# Review of nanobody variants against a Streptomyces gas vesicle protein

The nanobody covered a set of strands and adjoining loops on a gas vesicle protein from Streptomyces. On this surface, histidine, serine and tyrosine side chains lay among aliphatic ones. All complexes described here were modelled, and the binding outcomes were predicted from them rather than measured.

Target sequence: MYLIHAHLRAPTGASLPYDAARRALALARPEERIEHVSAHPLALPHPVLGFYVLADSLDTAEGRVAQVCLRLLRDCHELAGWVLHRAEAPLVAPLGQGLLGPRETSSERSGLRRK

Starting binder: EVQLLESGGGLVQPGGSLRLSCAASGFTLILSEMSWVRQAPGKGPEWVSGIEALTEQKYYADSVKGRFTISRDNSKNTLYLQMNSLRAEDTAVYYCAKEDVDPLGGGLMYRGQGTLVTVSS

Here is the predicted structure of the unmutated complex.
């Protein structure tokens, strides 16, 4: 599973609709395996939607998120003039620091790796 | 500094219950998008449940709906996961996670060291 942050650039004076995350999830196709969408409407410089995606690779997860976002921007009239600025995995704080020695498992890094 | 400390895991029989806690410090819990994520041995992470900032709207993966309940206590700055009707497939390390967005355009996800839940007969 991957977390992908989609950064959405607004036209001047526009705000992210309060239900944008719900609408994005509703526009996801079953084969895209989107489990949940979170919203960060006050994020700077651009509002963010966070997508939890069951995918086999980071590239697949990012591609699916981009497609859902493009459908959202096309189909939601409140988002006229908005653009997808980028979609990428956030960095993850290391797990298990100092507990078993060095940081474990590449799976956590690959799940959140940027291209 | 953001810190998350999970606790409350243990060994439990199928059908049993546990309540997990995540003590948060360095930020105000109600102002953040919070999630529970689990990782079974040898598998990738799985999103389990989320709670919206401010509104307390709650979300669950289909695999846990009706059995798990996310909540928070703002006076203790603590997130909870009540797990009922536990099954062997719920065996995992459970993490609470905070999504963050850096003002300079980078994203971060914080999580603690996790708490192990083992469901075994």
């Amino acid at each position: 599973m991957y977390l992908i942050h989609a950064h959405l650039r607004a036209p001047t004076g526009a705000s992210l609709p309060y239900d944008a995350a719900r609408r994005a999830l509703a526009l996801a196709r079953p084969e895209e395996r989107i489990e949940h969408v979170s919203a960060h409407p006050l994020a700077l410089p651009h509002p963010v939607l966070g997508f939890y995606v069951l995918a086999d690779s980071l590239d697949t997860a990012e591609g699916r998120v981009a497609q859902v976002c493009l459908r959202l921007l096309r189909d939601c009239h409140e988002l006229a003039g908005w653009v997808l600025h980028r979609a990428e995995a956030p960095l993850v704080a290391p797990l298990g620091q100092g507990l078993l020695g060095p940081r474990e498992t590449s799976s956590e890094r690959s799940g959140l790796r940027r291209k | 500094e953001v810190q998350l400390l999970e606790s409350g895991g243990g060994l439990v029989q199928p059908g049993g219950s546990l309540r997990l806690s995540c003590a948060a410090s360095g930020f105000t819990l109600i102002l953040s998008e919070m999630s529970w994520v689990r990782q079974a041995p040898g598998k990738g992470p799985e999103w389990v449940s989320g709670i919206e900032a401010l509104t307390e709207q709650k979300y669950y993966a289909d695999s846990v709906k009706g059995r798990f309940t996310i909540s928070r206590d703002n006076s203790k700055n603590t997130l909870y996961l009540q797990m009922n009707s536990l099954r062997a497939e719920d065996t995992a390390v459970y993490y609470c996670a905070k999504e963050d967005v850096d003002p300079l355009g980078g994203g971060l996800m914080y999580r603690g060291q996790g708490t192990l839940v083992t469901v075994s007969s």

Numbering runs sequentially along each chain and follows no antibody scheme. In the starting binder, CDR3 residue E99 hydrogen-bonded to target H5, S38, H40 and Y52, while M109 paired its backbone with target L91 and A93. Framework W47 and CDR2 Y59 both rested against target H36. Each trial was compared with its parent, the best design up to that point.

## Trial 1: G106A

With G106A in CDR3, the binder was predicted to bind more strongly. The glycine had grazed target R86, whereas the alanine had no steady partner. The pose shifted, and binder G105 traded its hydrogen bond to target R86 for one to the backbone of target L44. The methyl group may have acted by restricting the loop's shape. The edit was carried forward.

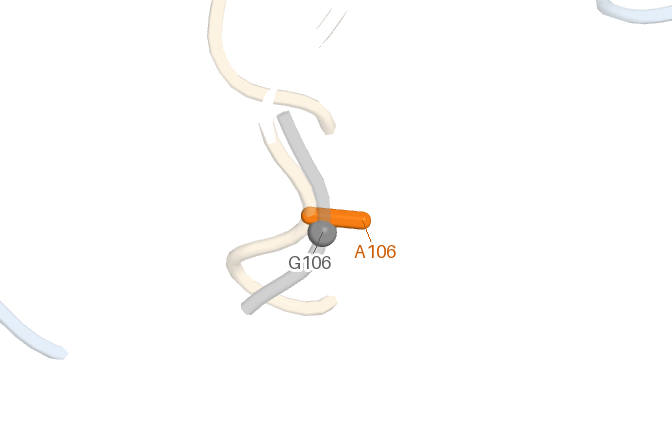
G106A, with no target residue near enough to draw; close-ups show the old side chain in gray, the new in orange and target residues in blue. Throughout, dashed lines are the polar contacts of just the one model drawn; the description keeps to bonds found in a majority of the models.

## Trial 2: E52S

Once E52S was made in CDR2, binding was expected to be better. The glutamate had held no steady contact, and the serine lightly touched target H36. In the shifted pose, binder E33 hydrogen-bonded to that histidine, and framework V2 and L4 reached target L95. Removing a long, charged side chain may have let the binder settle closer. The edit was kept.

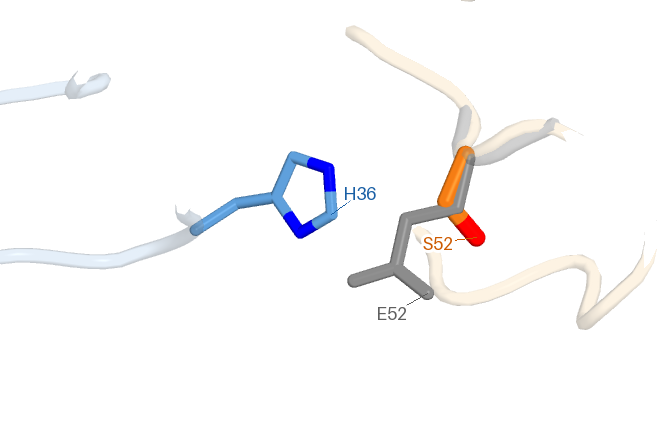
E52S beside target H36, with the old binder laid onto the new pose.

## Trial 3: V101Y and L104Y

Together, V101Y and L104Y in CDR3 left the binder with far weaker predicted binding. V101 had nestled against target H40, A43 and V48, but its replacement lay on target L95. Binder position 104 went from glancing contacts around target L44 to packing against target G98 and L99. This trial could not apportion the loss, and neither edit was kept.

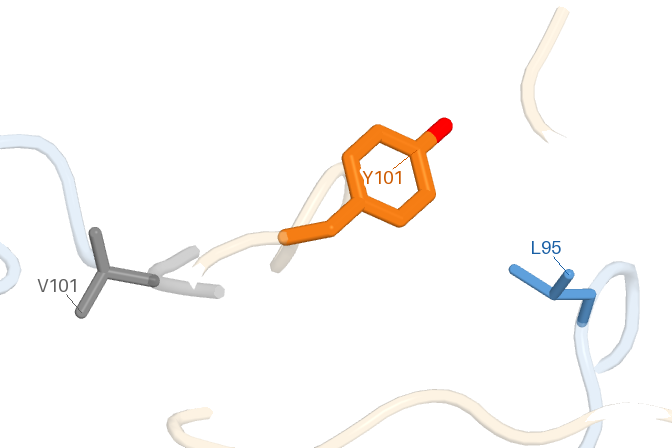
V101Y and target L95, with the old binder overlaid on the new pose.

## Trial 4: V101L

For the V101L variant, the modelled interface bound far worse. Leucine left the valine's site at target H40, A43 and V48 and only brushed target L95. Framework D62 also lost its salt bridge to target R33. Since both side chains are hydrophobic, size or branching was the likelier problem. The parent stood.

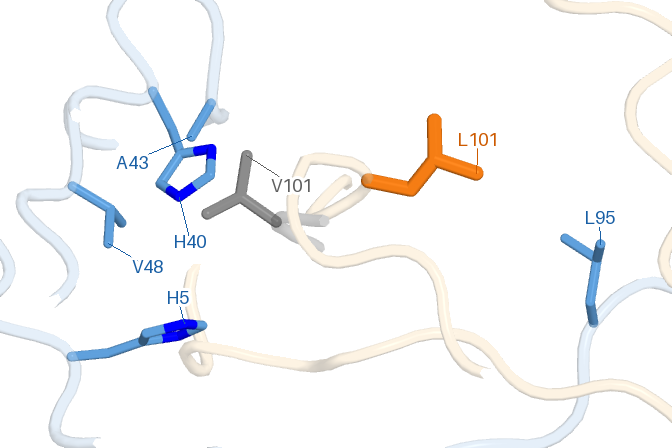
V101L with target H5, H40, A43, V48 and L95.

## Trial 5: Y59N

Edited by Y59N in CDR2, the binder was predicted to bind less strongly. The tyrosine had spanned target M1, E35, H36 and Y52, while asparagine reached only H36. Its new hydrogen bond there apparently did not repay the loss of broad aromatic packing. Y59 was retained.

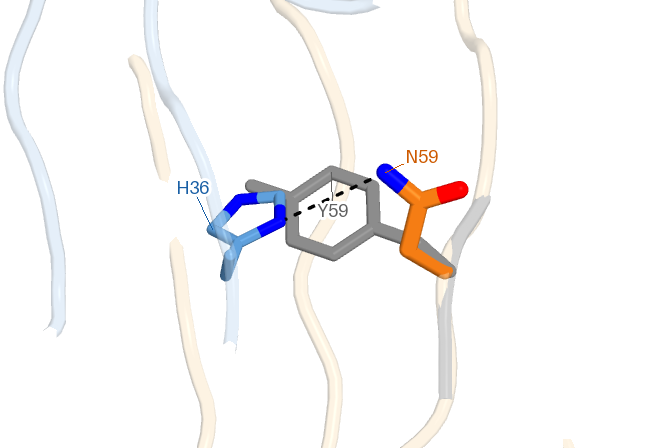
Y59N beside target H36, with the old binder superposed on the new pose.

## Trial 6: E33Y and G107Q

With E33Y in CDR1 and G107Q in CDR3, binding was expected to be poorer. Y33 preserved the hydrogen bond to target H36 and added ring packing. Q107 kept the backbone bond to target L91 and reached target H7 and P90. However, the pose shifted and the framework lost contacts with target L3 and L95, which may have outweighed those gains. Both edits were dropped.

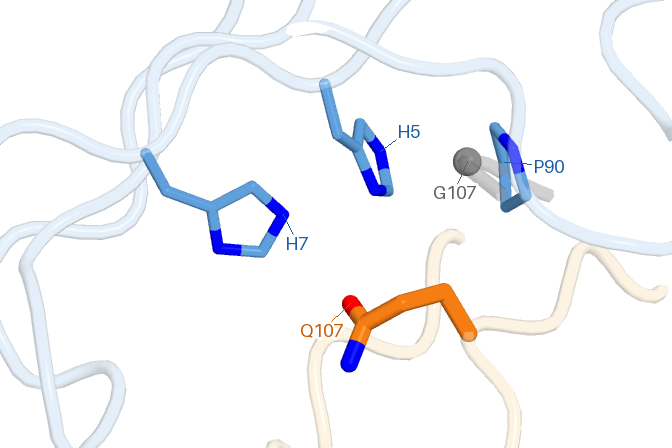
G107Q with target H5, H7 and P90, the old binder laid onto the new pose.

## Trial 7: Y59V and L104N

In the prediction, Y59V with L104N left the binder holding far less tightly. Of the tyrosine's partners, valine retained only target H36. N104, like the leucine before it, merely skimmed target L44 and P45. Lost packing at binder position 59 would agree with trial 5, although L104N could have contributed. The parent was unchanged.

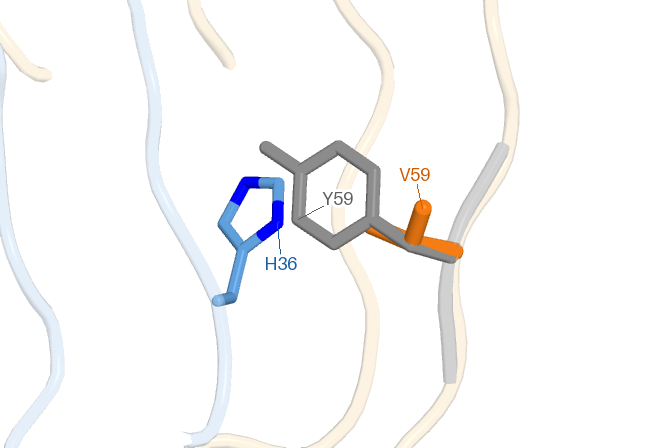
Y59V beside target H36, with the old binder overlaid on the new pose.

## Trial 8: V101Y

For V101Y alone, the computed interface bound far worse. Tyrosine gave up the valine's contacts with target H40, A43 and V48 and found no stable alternative. This edit therefore sufficed for a large loss without L104Y, and together with V101L it suggested a site too tight for larger residues. Valine stayed.

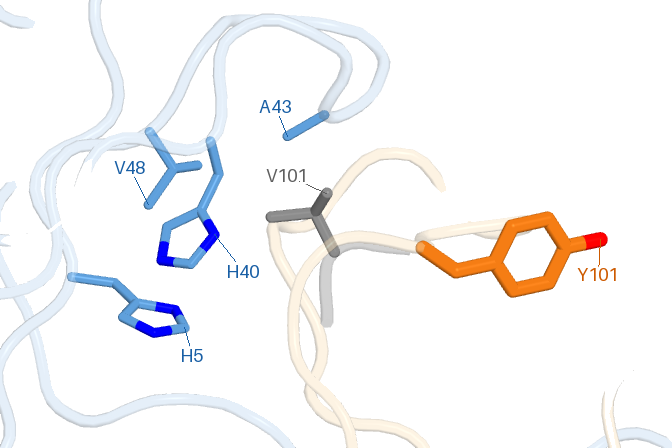
V101Y with target H5, H40, A43 and V48.

## Trial 9: D102S

With D102S in CDR3, the binder was predicted to bind far less strongly. The aspartate had only grazed target L44 and L99, and serine had no lasting contact, so direct contacts did not explain the size of the loss. Bonds to target H36 and R33 broke elsewhere as the pose moved, so D102 may have supported the loop's conformation. It was retained.

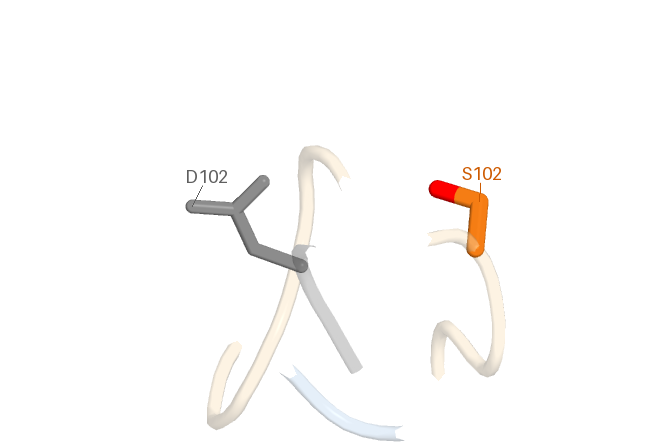
D102S, with the old binder laid onto the new pose and no target residue near enough to draw.

## Trial 10: M109D

After M109D in CDR3, binding was expected to be far poorer. Methionine had lain against target L3 and V92, its backbone paired with target L91 and A93. Aspartate held none of these contacts, and the binder adopted a different pose. Burying a charge on this hydrophobic patch was probably too costly. The edit was discarded.

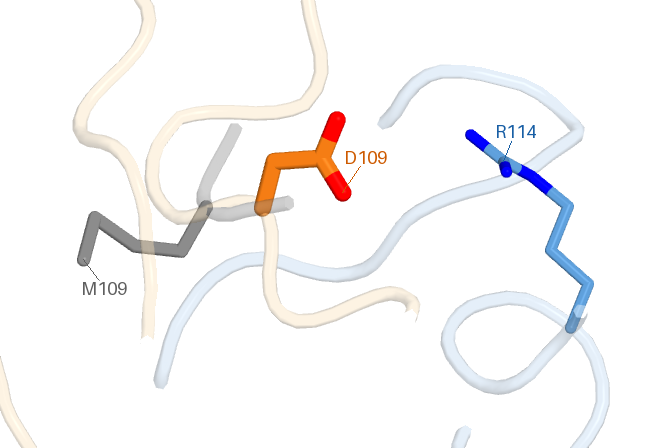
M109D and target R114, with the old binder superposed on the new pose.

## Trial 11: D100S and G107T

The CDR3 edits D100S and G107T left the binder with tighter predicted binding. Position 100 remained marginal, just touching target H40. G107 had offered only a backbone bond to target L91, whereas threonine hydrogen-bonded to target H5 and packed against target H40 and V48. Binder Q57 also gained a bond to the backbone of target E35. Filling space at 107 plausibly helped, though neither edit was isolated. Both entered the parent.

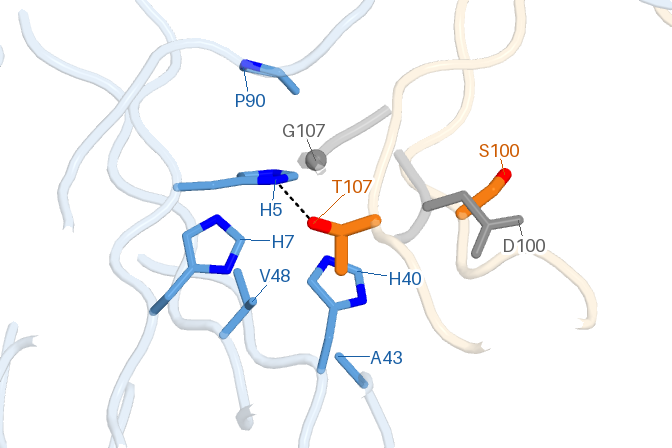
G107T and D100S with target H5, H7, H40, A43, V48 and P90.

## Trial 12: G105E and L108V

For the variant with G105E and L108V in CDR3, the modelled interface bound far worse. E105 lost the glycine's backbone bond to target L44, and V108 replaced firm packing on target L91 with scattered light contacts. The loop may have needed glycine's flexibility, leucine's reach, or both. Neither edit was kept.

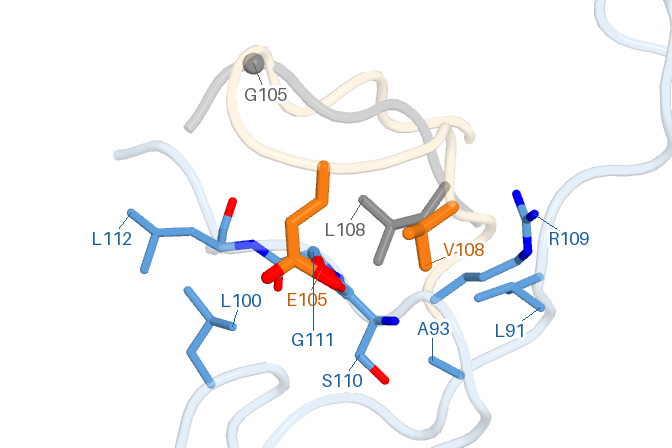
L108V and G105E with target L91, A93, L100, R109, S110, G111 and L112.

## Trial 13: M109A

Edited by M109A, the binder was predicted to bind far less strongly. Alanine preserved the backbone pairing with target L91 and A93 but lost the methionine's packing against target L3, P90 and V92. Read alongside M109D, this suggested that the site needed hydrophobic bulk as well as backbone bonds. Methionine stayed.

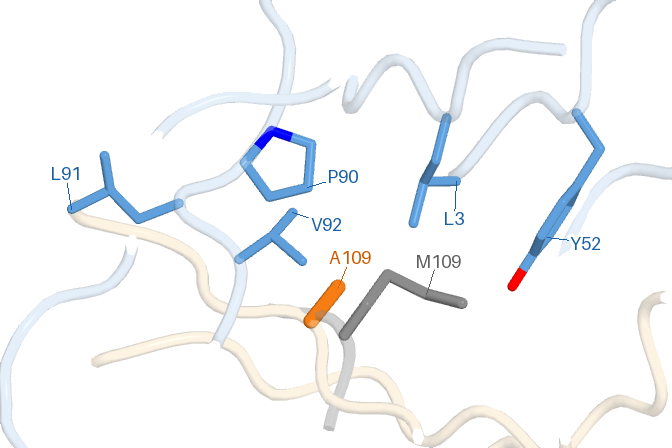
M109A with target L3, Y52, P90, L91 and V92.

## Trial 14: Q57R

With Q57R in CDR2, binding was expected to be far poorer. The glutamine's hydrogen bond to the backbone of target E35 disappeared, and arginine sat near target R22. Repulsion between the positive charges may have driven the shift in pose, which also took binder V2 and L4 off target L95. The parent stood.

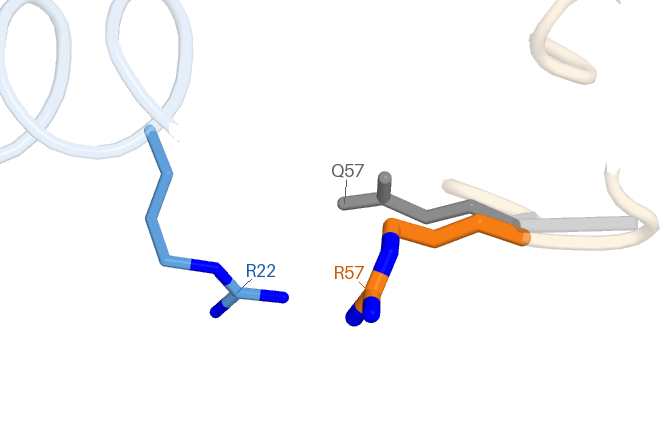
Q57R and target R22, with the old binder overlaid on the new pose.

## Trial 15: Y59S and T107I

Combining Y59S and T107I left predicted binding far weaker. In the parent, Y59 had covered the patch around target H36, and T107 had hydrogen-bonded to target H5. The variant could not be placed reliably on the target, so no new contacts could explain the result. Loss of the aromatic ring was a plausible contributor. Both edits were dropped.

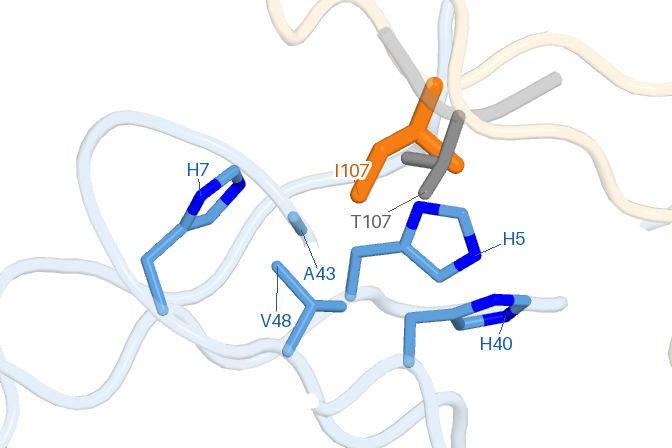
T107I with target H5, H7, H40, A43 and V48.

## Trial 16: E99Q

For the E99Q variant, the computed interface bound far worse. Glutamate had hydrogen-bonded to target H5, S38, H40 and Y52, while glutamine merely rested against H40. The two are nearly the same size, but the amide removes the charge and replaces an acceptor with a donor. This polar cluster therefore seemed to require the carboxylate, and E99 was retained.

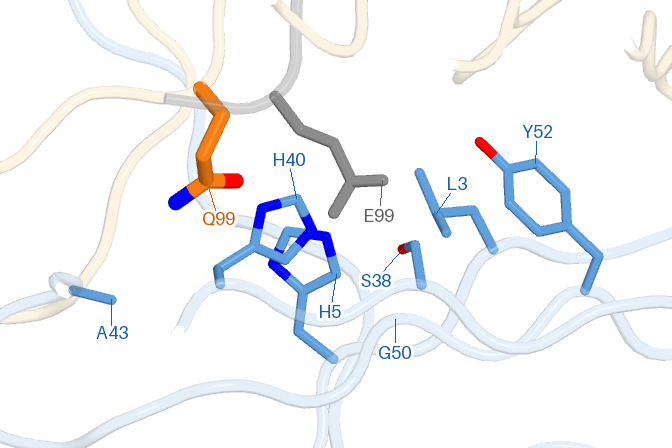
E99Q with target L3, H5, S38, H40, A43, G50 and Y52.

## Trial 17: T107A and Y110Q

With T107A and Y110Q in CDR3, the binder was predicted to bind more strongly. Alanine gave up the hydrogen bond to target H5 but still packed against target H40 and V48. Q110 lay on target L95, as the tyrosine had. The contacts did not explain the gain, and neither edit could be credited alone. Both were carried forward.

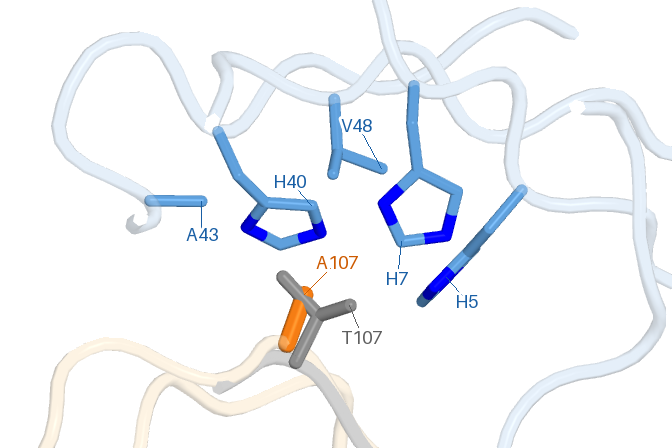
T107A with target H5, H7, H40, A43 and V48.

## Trial 18: G105Y

Once G105Y was made, binding was expected to be poorer. Tyrosine found packing against target L91 and G98, but the glycine's backbone bond to target L44 was lost, as it had been with glutamate. Glycine probably permitted the loop geometry that this bond required. The edit was not kept.

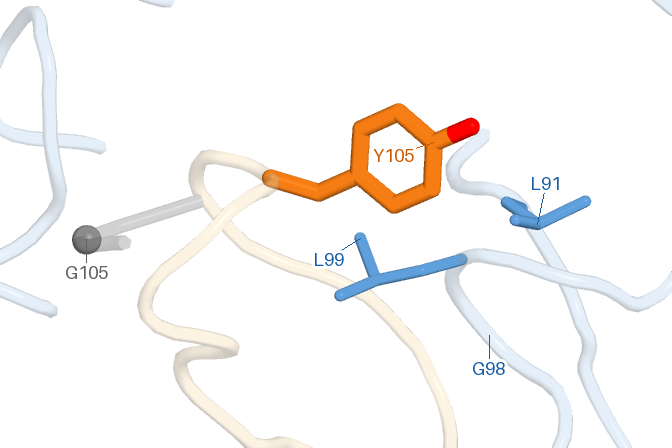
G105Y with target L91, G98 and L99, the old binder laid onto the new pose.

## Trial 19: A107Y

In the prediction, A107Y left the binder holding far less tightly. Tyrosine kept the alanine's partners, added target H5 and A43, and hydrogen-bonded to target H40. Yet the pose shifted, and binder E33, S35 and W47 lost their hydrogen bonds to target H36, Y52 and M1, respectively. The ring may have levered the rest of the interface out of place. Alanine stayed.

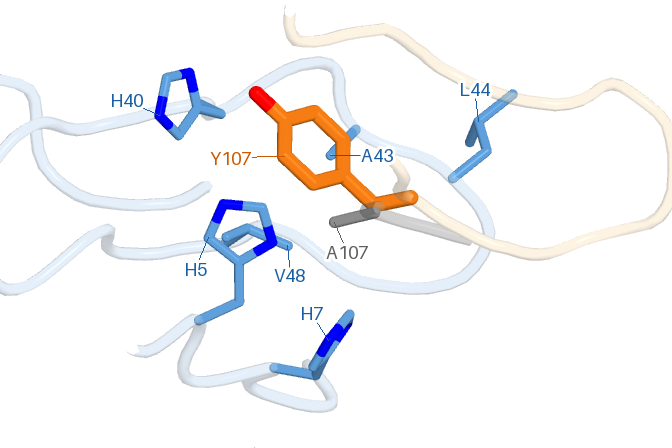
A107Y with target H5, H7, H40, A43, L44 and V48.

## The final design and what the target wants

The best design of the series was that of trial 17, carrying E52S, D100S, G106A, G107A and Y110Q relative to the start. It was predicted to bind far better than the starting binder, and its interface was modelled with confidence.

Final binder: EVQLLESGGGLVQPGGSLRLSCAASGFTLILSEMSWVRQAPGKGPEWVSGISALTEQKYYADSVKGRFTISRDNSKNTLYLQMNSLRAEDTAVYYCAKESVDPLGAALMQRGQGTLVTVSS

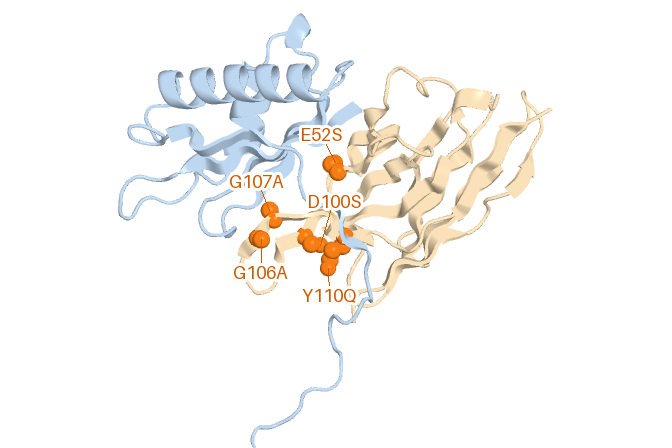
The whole final complex, with the target in pale blue, the binder in pale orange and side chains that differ from the start as orange spheres.

The predictions favored a binder anchored by a carboxylate at 99 for target H5, S38, H40 and Y52, a long hydrophobic side chain at 109 for target L3, P90 and V92, and an aromatic ring at 59 for the patch around target H36. Framework W47 and R111, never edited, added packing and backbone bonds around target M1 and target A93 to L95, respectively.

Around those anchors, the predictions favored compact binder residues: serine at 52, valine at 101, glycine at 105, alanine at 106 and a small side chain at 107. They also favored keeping D102 despite its slight contact. Support for binder S100, L108 and Q110 came only from paired edits.

They disfavored bulk at binder positions 101, 105 and 107, a short or charged residue at 109, an amide at 99, and arginine at 57 near target R22. Extra local contacts did not improve predicted binding when they came at the expense of the wider interface.